Target, a bacterial acylphosphatase: MVSMGAEDARAAWRITGKVQGVGFRYFVARHAQILGVRGWARNLADGSVEVQARGTSAALAALERVLGEGPPHSRVERVAALPPSGSLERASSFTIESEFGWT

Starting design, a 64-residue minibinder: PSLEYLLFRGELTEREVEEIIEKRIEMIKRKIKNAKSKKDIVKVRLAINDLKDFIVVAEEIFSQ

The predicted pose of the binder on its target:
């Protein structure tokens, strides 16, 4: 997928709160699709959600605001920055990772 | 593409969603039976939360 260099930013976040089992990763994926953001969301063992994202700086800023809202029945307590993953270079869409894997 | 992606895209039928849920419930039951450590319990909790996420979204799609 072709991108312009100045608009190929990367960011990552760890979201804590009541954020697993409430559709949070799907909420993020929906907004990422609208914003043209690539990457992934996954549930972590400590109860938090990790989001890895690649897109324009404006889209990533918009996505960060979305992370603070969350879907109904969620409660976002903190959105903390993480180092972006090198694997974002190969991201071509926004995906949801899970414990069930491929089936 | 993953089953989560297909659900997100609205590309699964109600029957397909029901079948996925049933299979994932059985997978969770097996994880519970085989759990021997605190780490195993955490994995069970993660799997339960993954299934809850899937069901929440499935309800949004099919209960309109």
């Amino acid at each position: 997928m072709v991108s312009m260099g100045a608009e190929d930013a990367r960011a990552a976040w760890r979201i804590t709160g009541k954020v697993q089992g409430v559709g949070f990763r799907y909420f993020v994926a929906r907004h990422a699709q609208i914003l043209g953001v690539r990457g992934w969301a996954r549930n972590l063992a400590d109860g938090s959600v990790e989001v890895q994202a690649r897109g324009t700086s404006a889209a990533l800023a918009a996505l960060e605001r979305v992370l603070g809202e969350g879907p109904p029945h969620s409660r976002v307590e903190r959105v903390a920055a993480l180092p972006p993953s090198g694997s974002l270079e190969r991201a071509s869409s926004f995906t949801i990772e899970s414990e069930f894997g491929w089936t | 593409p993953s089953l989560e992606y297909l659900l997100f895209r609205g590309e699964l039928t109600e029957r397909e969603v029901e079948e996925i849920i049933e299979k994932r419930i059985e997978m969770i039951k097996r994880k519970i039976k085989n759990a021997k450590s605190k780490k195993d319990i955490v994995k069970v909790r993660l799997a339960i939360n993954d299934l809850k996420d899937f069901i929440v979204v499935a309800e949004e799609i099919f209960s309109q």

The site on the target took in the Q20–G23 loop, the following helix with R25, Y26, A29 and R30, the neighboring N43–A45, and the stretch from F94 into the C-terminal tail. The binder faced it with three helices. All structures and changes in binding described here were computed, and none was measured. Each round was made from the best design so far, the reference, and compared with it. Swaps are always in the binder.

Round 1 paired R24→Y with D50→K. R24, in helix 2, had rested on target F100. D50, in helix 3, had formed a salt bridge with target R25, hydrogen-bonded to target N43 and the E99 backbone, and packed along target S98–F100. Predicted affinity fell sharply. Y24 still reached F100, but K50 exchanged that whole network for contact with E99 alone, including a salt bridge. A positive charge near R25 was a plausible cause, though the swaps were not separated.

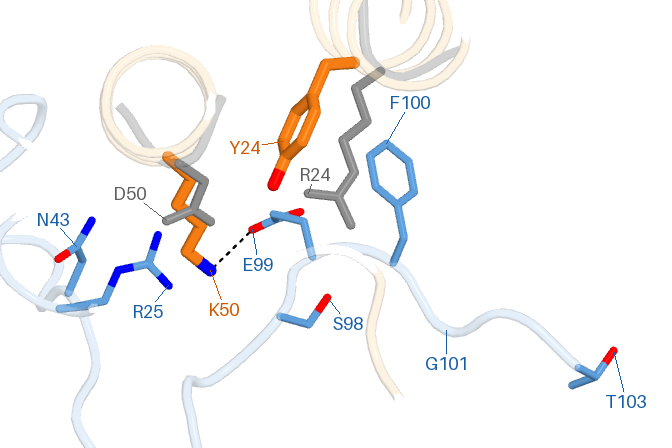
D50→K and R24→Y near target R25, N43, E99 and F100, with old side chains gray, new ones orange and target residues blue. Here and below, any dashes link polar atoms that lie close in one sampled model; only those that persist from model to model count as bonds in the text.

Round 2 made D50→E alone, lengthening the acid that touched target R25, N43 and S98–F100 by one carbon. This was predicted to impair binding severely. E50 lost the aspartate's contacts and sat close to the like charge of target E99, while binder R24 and M27 came off target F100. In this model, the extra reach seemed to put the carboxylate somewhere repulsive.

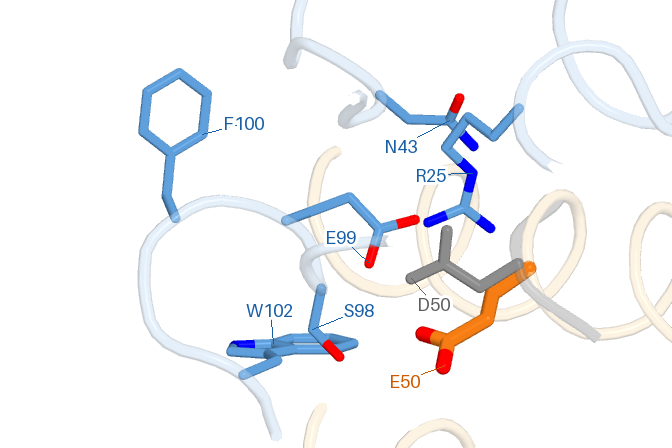
D50→E beside target R25, N43, S98 and E99.

Round 3 combined E4→Q and D53→F. E4, in helix 1, had packed against target Y26, I96 and S98, hydrogen-bonding to S98. D53, in helix 3, had hydrogen-bonded to the target's G21–G23 backbone and N43, paired with its R25 and touched its Y26. A large drop in affinity was predicted, and the binder could not be placed reliably. A phenyl ring cannot replace a carboxylate's bonds to backbone NH groups and arginine, which made F53 the likelier culprit.

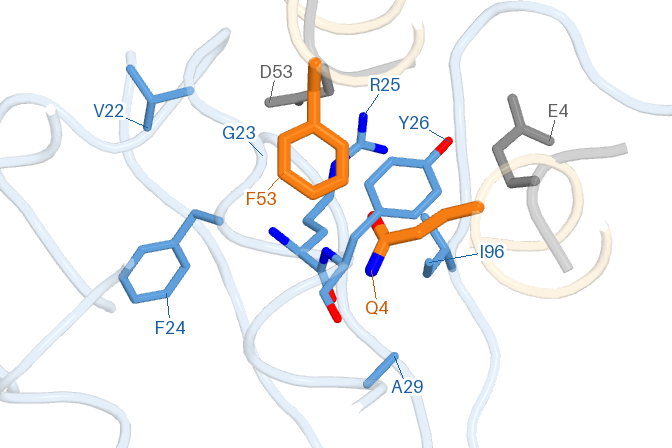
D53→F and E4→Q, overlaid on the reference pose, with target V22, G23, R25, Y26 and I96.

Round 4 introduced E4→D and I41→E. E4 had lain against target Y26, I96 and S98, whereas I41 in helix 3 had no lasting contact. Predicted affinity decreased. D4 touched only Y26, and E41 stayed clear of the target. The shorter acid probably lacked reach, although a new charge at 41 could also have unsettled the binder.

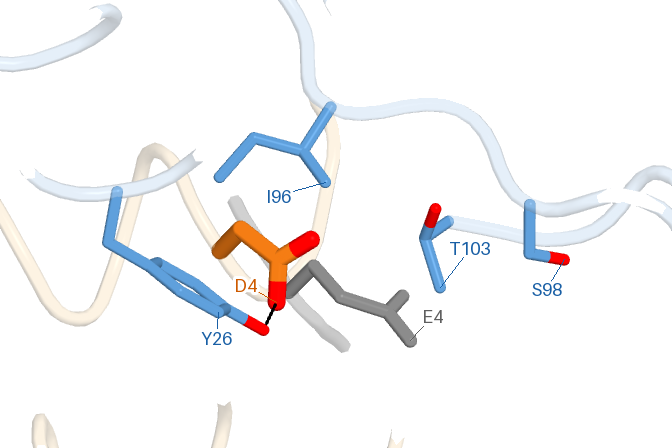
E4→D near target Y26, I96 and S98.

In round 5, R24→L removed the arginine lying on target F100, and D50→K replaced the acid paired with target R25. The pair was expected to reduce affinity greatly, and no dependable pose emerged. Lysine at 50 had now fared badly with two different partners, pointing toward the charge reversal.

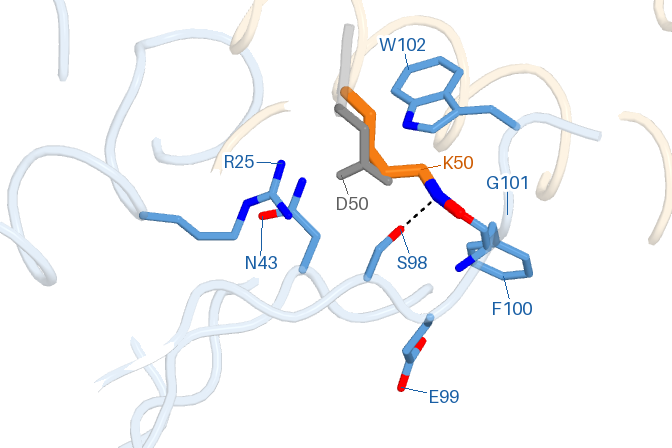
D50→K among target R25, N43 and S98–W102.

Round 6 made N49→D and D53→E in helix 3. N49 had hydrogen-bonded to target Q20, and D53 had engaged the target's G21–G23 loop, R25, Y26 and N43. Predicted affinity dropped steeply. D49 left Q20 for G21. E53 kept the loop bonds and salt bridge, but target N43 lost its contacts with binder positions 46, 50 and 53. The longer side chain may have nudged the helix away, or the added charge at 49 may have been unwelcome.

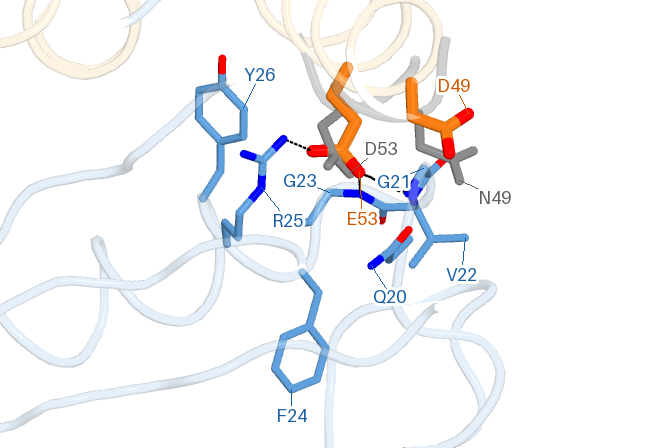
D53→E and N49→D at target Q20–G23, R25 and Y26.

Round 7 brought F54→V and V56→H, also in helix 3. F54 had only grazed target Y26, and V56 the target's G21–G23 loop. Together they were predicted to impair binding. H56 hydrogen-bonded to the backbone of target V22 and packed on V22 and H73, while V54 remained marginal. These gains did not explain the result; losing the large ring may have weakened the binder's own packing.

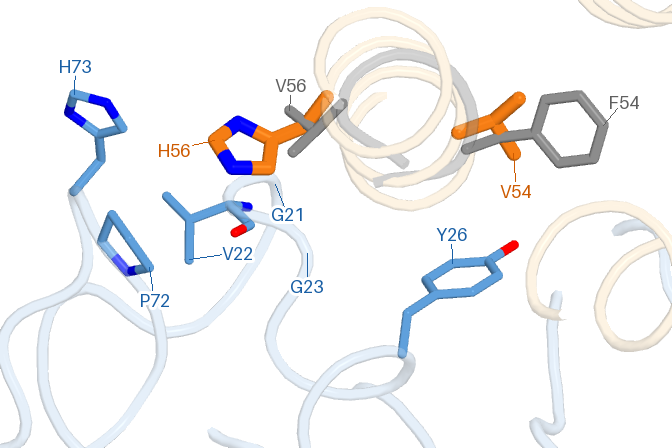
V56→H and F54→V near target G21–G23, Y26 and H73.

Round 8 tried K23→R in helix 2 and E59→K in helix 3, where neither old residue had a persistent target contact. Predicted affinity rose, and this became the reference. The new residues made no steady contacts either, and binder L3 left target T103, so the interface offered no explanation. An indirect effect of charge or helix stability was possible.

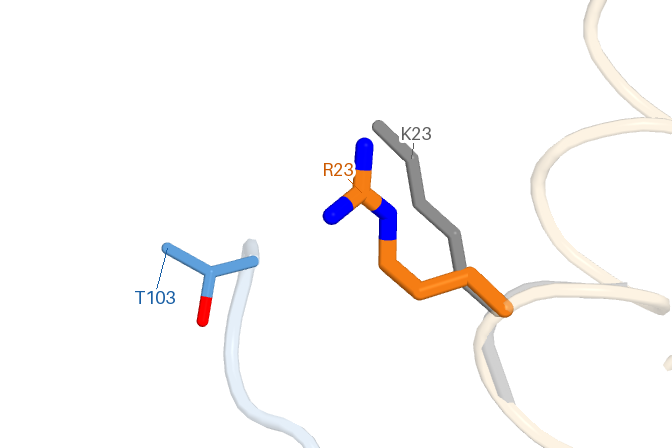
K23→R with target T103.

Round 9 joined K43→E to D50→E. Binder K43, in helix 3, had brushed target E99, and D50 still held target R25, N43 and S98–F100. The expected loss of affinity was large, with no trustworthy placement of the binder. Making position 43 acidic may have added repulsion near E99.

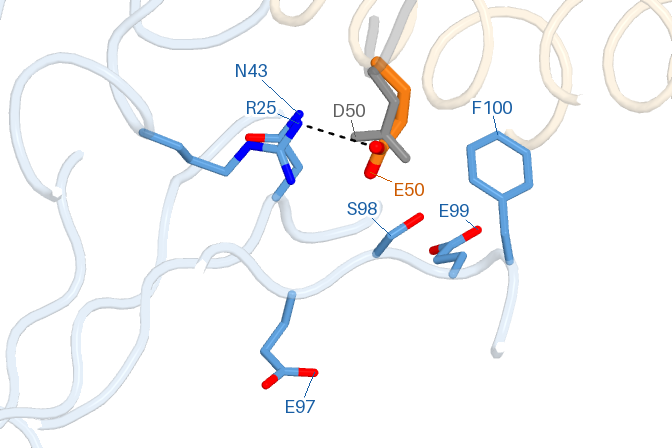
D50→E near target R25, N43 and E97–F100.

Round 10 applied D50→E alone to the reference carrying R23 and K59, again replacing the partner of target R25, N43 and S98–F100. It was predicted to improve binding and was carried forward. E50 gave up the R25 salt bridge but hydrogen-bonded to target S98, W102 and the E99 backbone. Helix 1 also gained contacts with target T95 and I96. The same swap had done very poorly in round 2, so its value apparently depended on how the target's tail settled around it. The contacts did not show why R23 and K59 would alter that. The contrast with round 9 did implicate K43→E there.

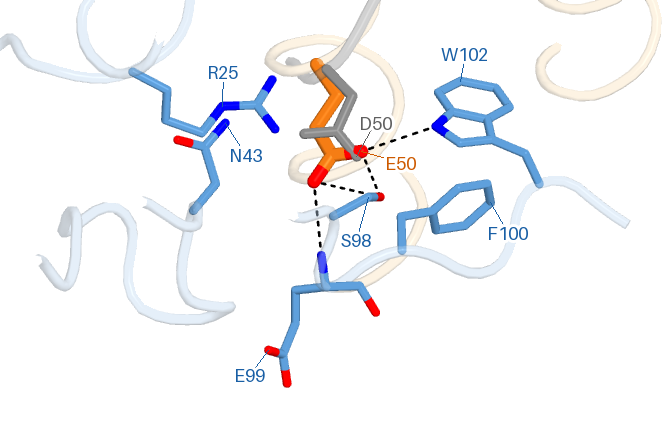
D50→E with target R25, S98, E99 and W102.

Round 11 tested F8→Y and L46→I. F8, in helix 1, had packed on target Y26, A29, R30 and I96, and L46, in helix 3, on target N43, A45, E99 and F100. Predicted affinity fell a long way, and the binder's position became uncertain. Either an added hydroxyl or a β-branched side chain could have spoiled a close fit.

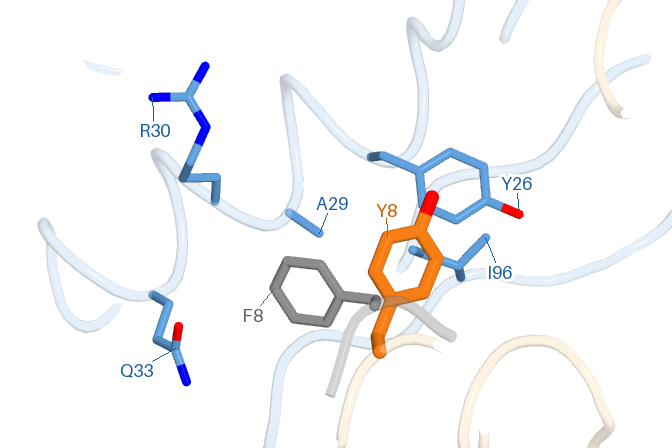
F8→Y, superimposed on the reference pose, with target Y26, A29, R30 and I96.

Round 12 coupled E4→D with R24→F. In this reference, E4 touched target Y26 and I96, and R24 lay against target W102. The swaps were expected to reduce affinity. D4 only skimmed target T95 and I96, and F24 left W102, scarcely reaching F100. Binder S2 and Y5 lost their contacts too, suggesting that helix 1 had loosened.

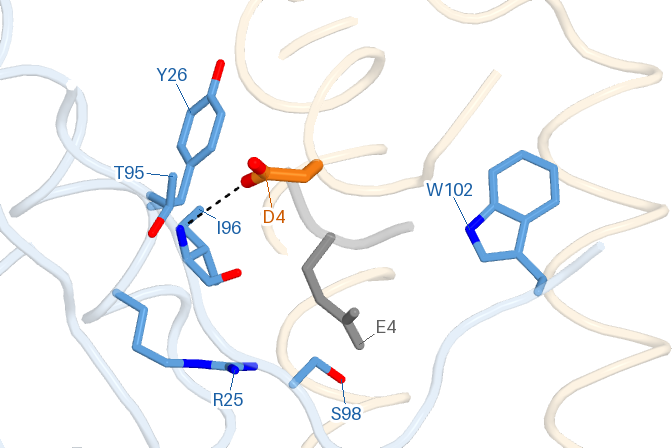
E4→D near target Y26, T95 and I96.

Round 13 made E4→D with R24→Y, at the same contacts with target Y26, I96 and W102. Once more, predicted affinity decreased. Y24 stayed on W102, although binder I28 and A47 came off it, and D4 kept I96 but not Y26. In every pairing, aspartate had seemed too short to span both.

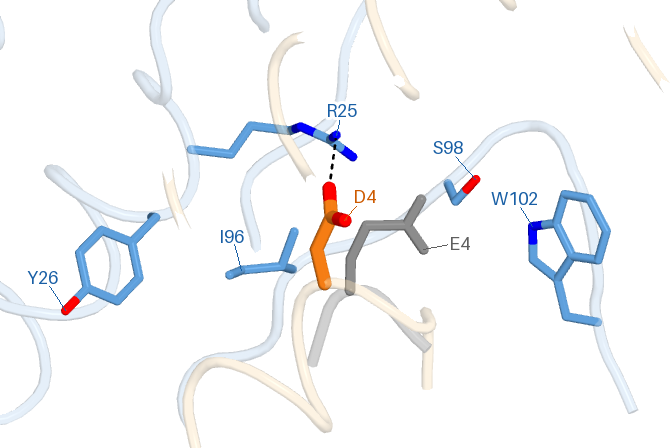
E4→D with target Y26, I96 and S98.

Round 14 was E50→L, at the glutamate hydrogen-bonded to target S98, W102 and the E99 backbone. This was predicted to impair binding. L50 packed on target N43, F100 and W102 but made no hydrogen bonds. Hydrophobic contact apparently could not make up for those polar links.

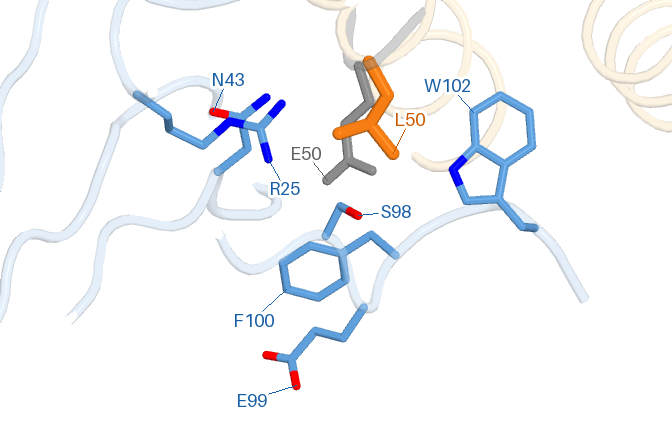
E50→L among target N43, S98, F100 and W102.

Round 15 reversed a charge in helix 2 with K29→E, where the lysine had no regular target contact. Predicted affinity was essentially unchanged, and the reference stood. E29 also stayed off the target, consistent with a tolerant position outside the interface.

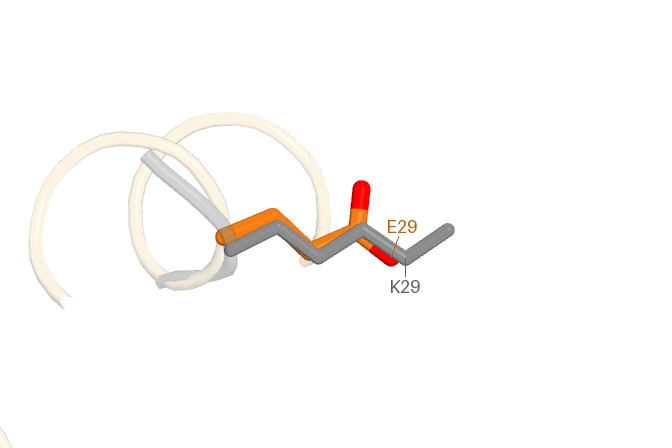
K29→E, with no target residue near enough to draw.

Round 16 changed helix 1 with Y5→E and F8→L. Y5 had touched target T95, and F8 target Y26, A29, R30 and I96. The pair was expected to enhance affinity and became the reference. E5 stayed on T95, and L8 kept all but I96. In helix 3, D53 picked up target Y26 and V56 target V22. Smaller side chains may have let the binder seat better, but neither swap could be credited alone.

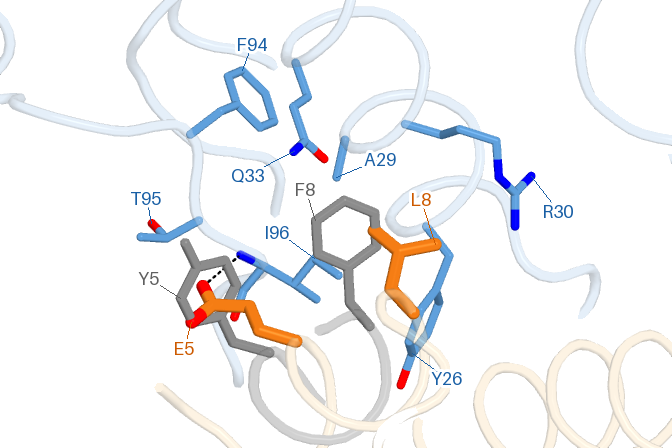
F8→L and Y5→E near target Y26, A29, R30 and T95.

Round 17 made E4→Q alone, at the glutamate packed on target Y26 and I96. Predicted affinity fell. Q4 kept both contacts, but binder E5 lost target T95 and L8 lost target A29. With the length preserved, the negative charge probably mattered, although E4 had shown no salt bridge to the target.

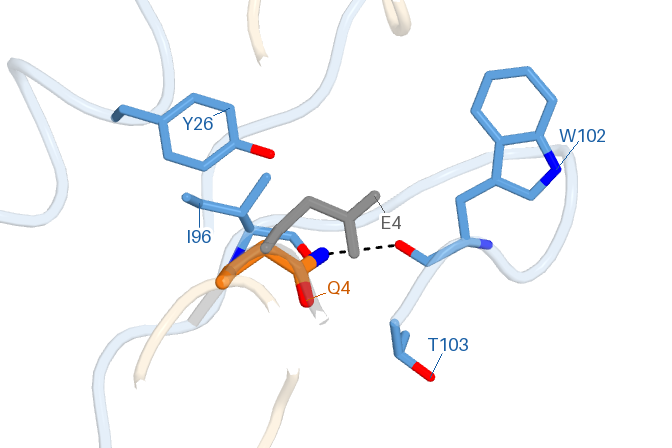
E4→Q beside target Y26 and I96.

The best design was that of round 16, carrying Y5→E, F8→L, K23→R, D50→E and E59→K. Its modelled interface was confident, and it was predicted to bind far better than the start.

Its sequence: PSLEELLLRGELTEREVEEIIERRIEMIKRKIKNAKSKKDIVKVRLAINELKDFIVVAKEIFSQ

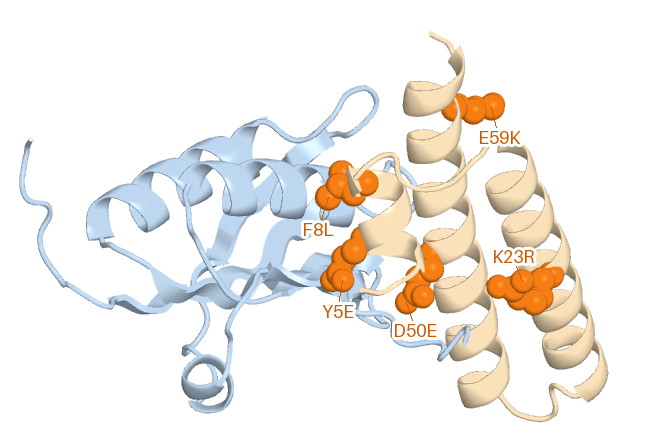
The whole final complex, with the target pale blue, the binder pale orange and side chains that differ from the start as orange spheres.

Against this target, the predictions favored a helix 3 built around two acids. Aspartate at 53 met the target's G21–G23 backbone, R25 and N43, with N49 nearby on target Q20 and L46 on target N43–A45. Position 50 did best with a carboxylate bonded to the target's tail, glutamate being preferred only once R23 and K59 were present. Helix 1 favored glutamate at 4 against target Y26 and I96, and leucine at 8 on the target helix together with E5. In helix 2, R24, M27, I28 and K31 covered target F100 and W102, though their individual worth was not established.

The predictions argued against leucine at 50, glutamine at 4 and, alongside E50, an acid at binder 43. On evidence from paired swaps only, they also disfavored lysine at 50, aspartate at 4, longer or aromatic residues at 53, and the F8→Y/L46→I and F54→V/V56→H combinations.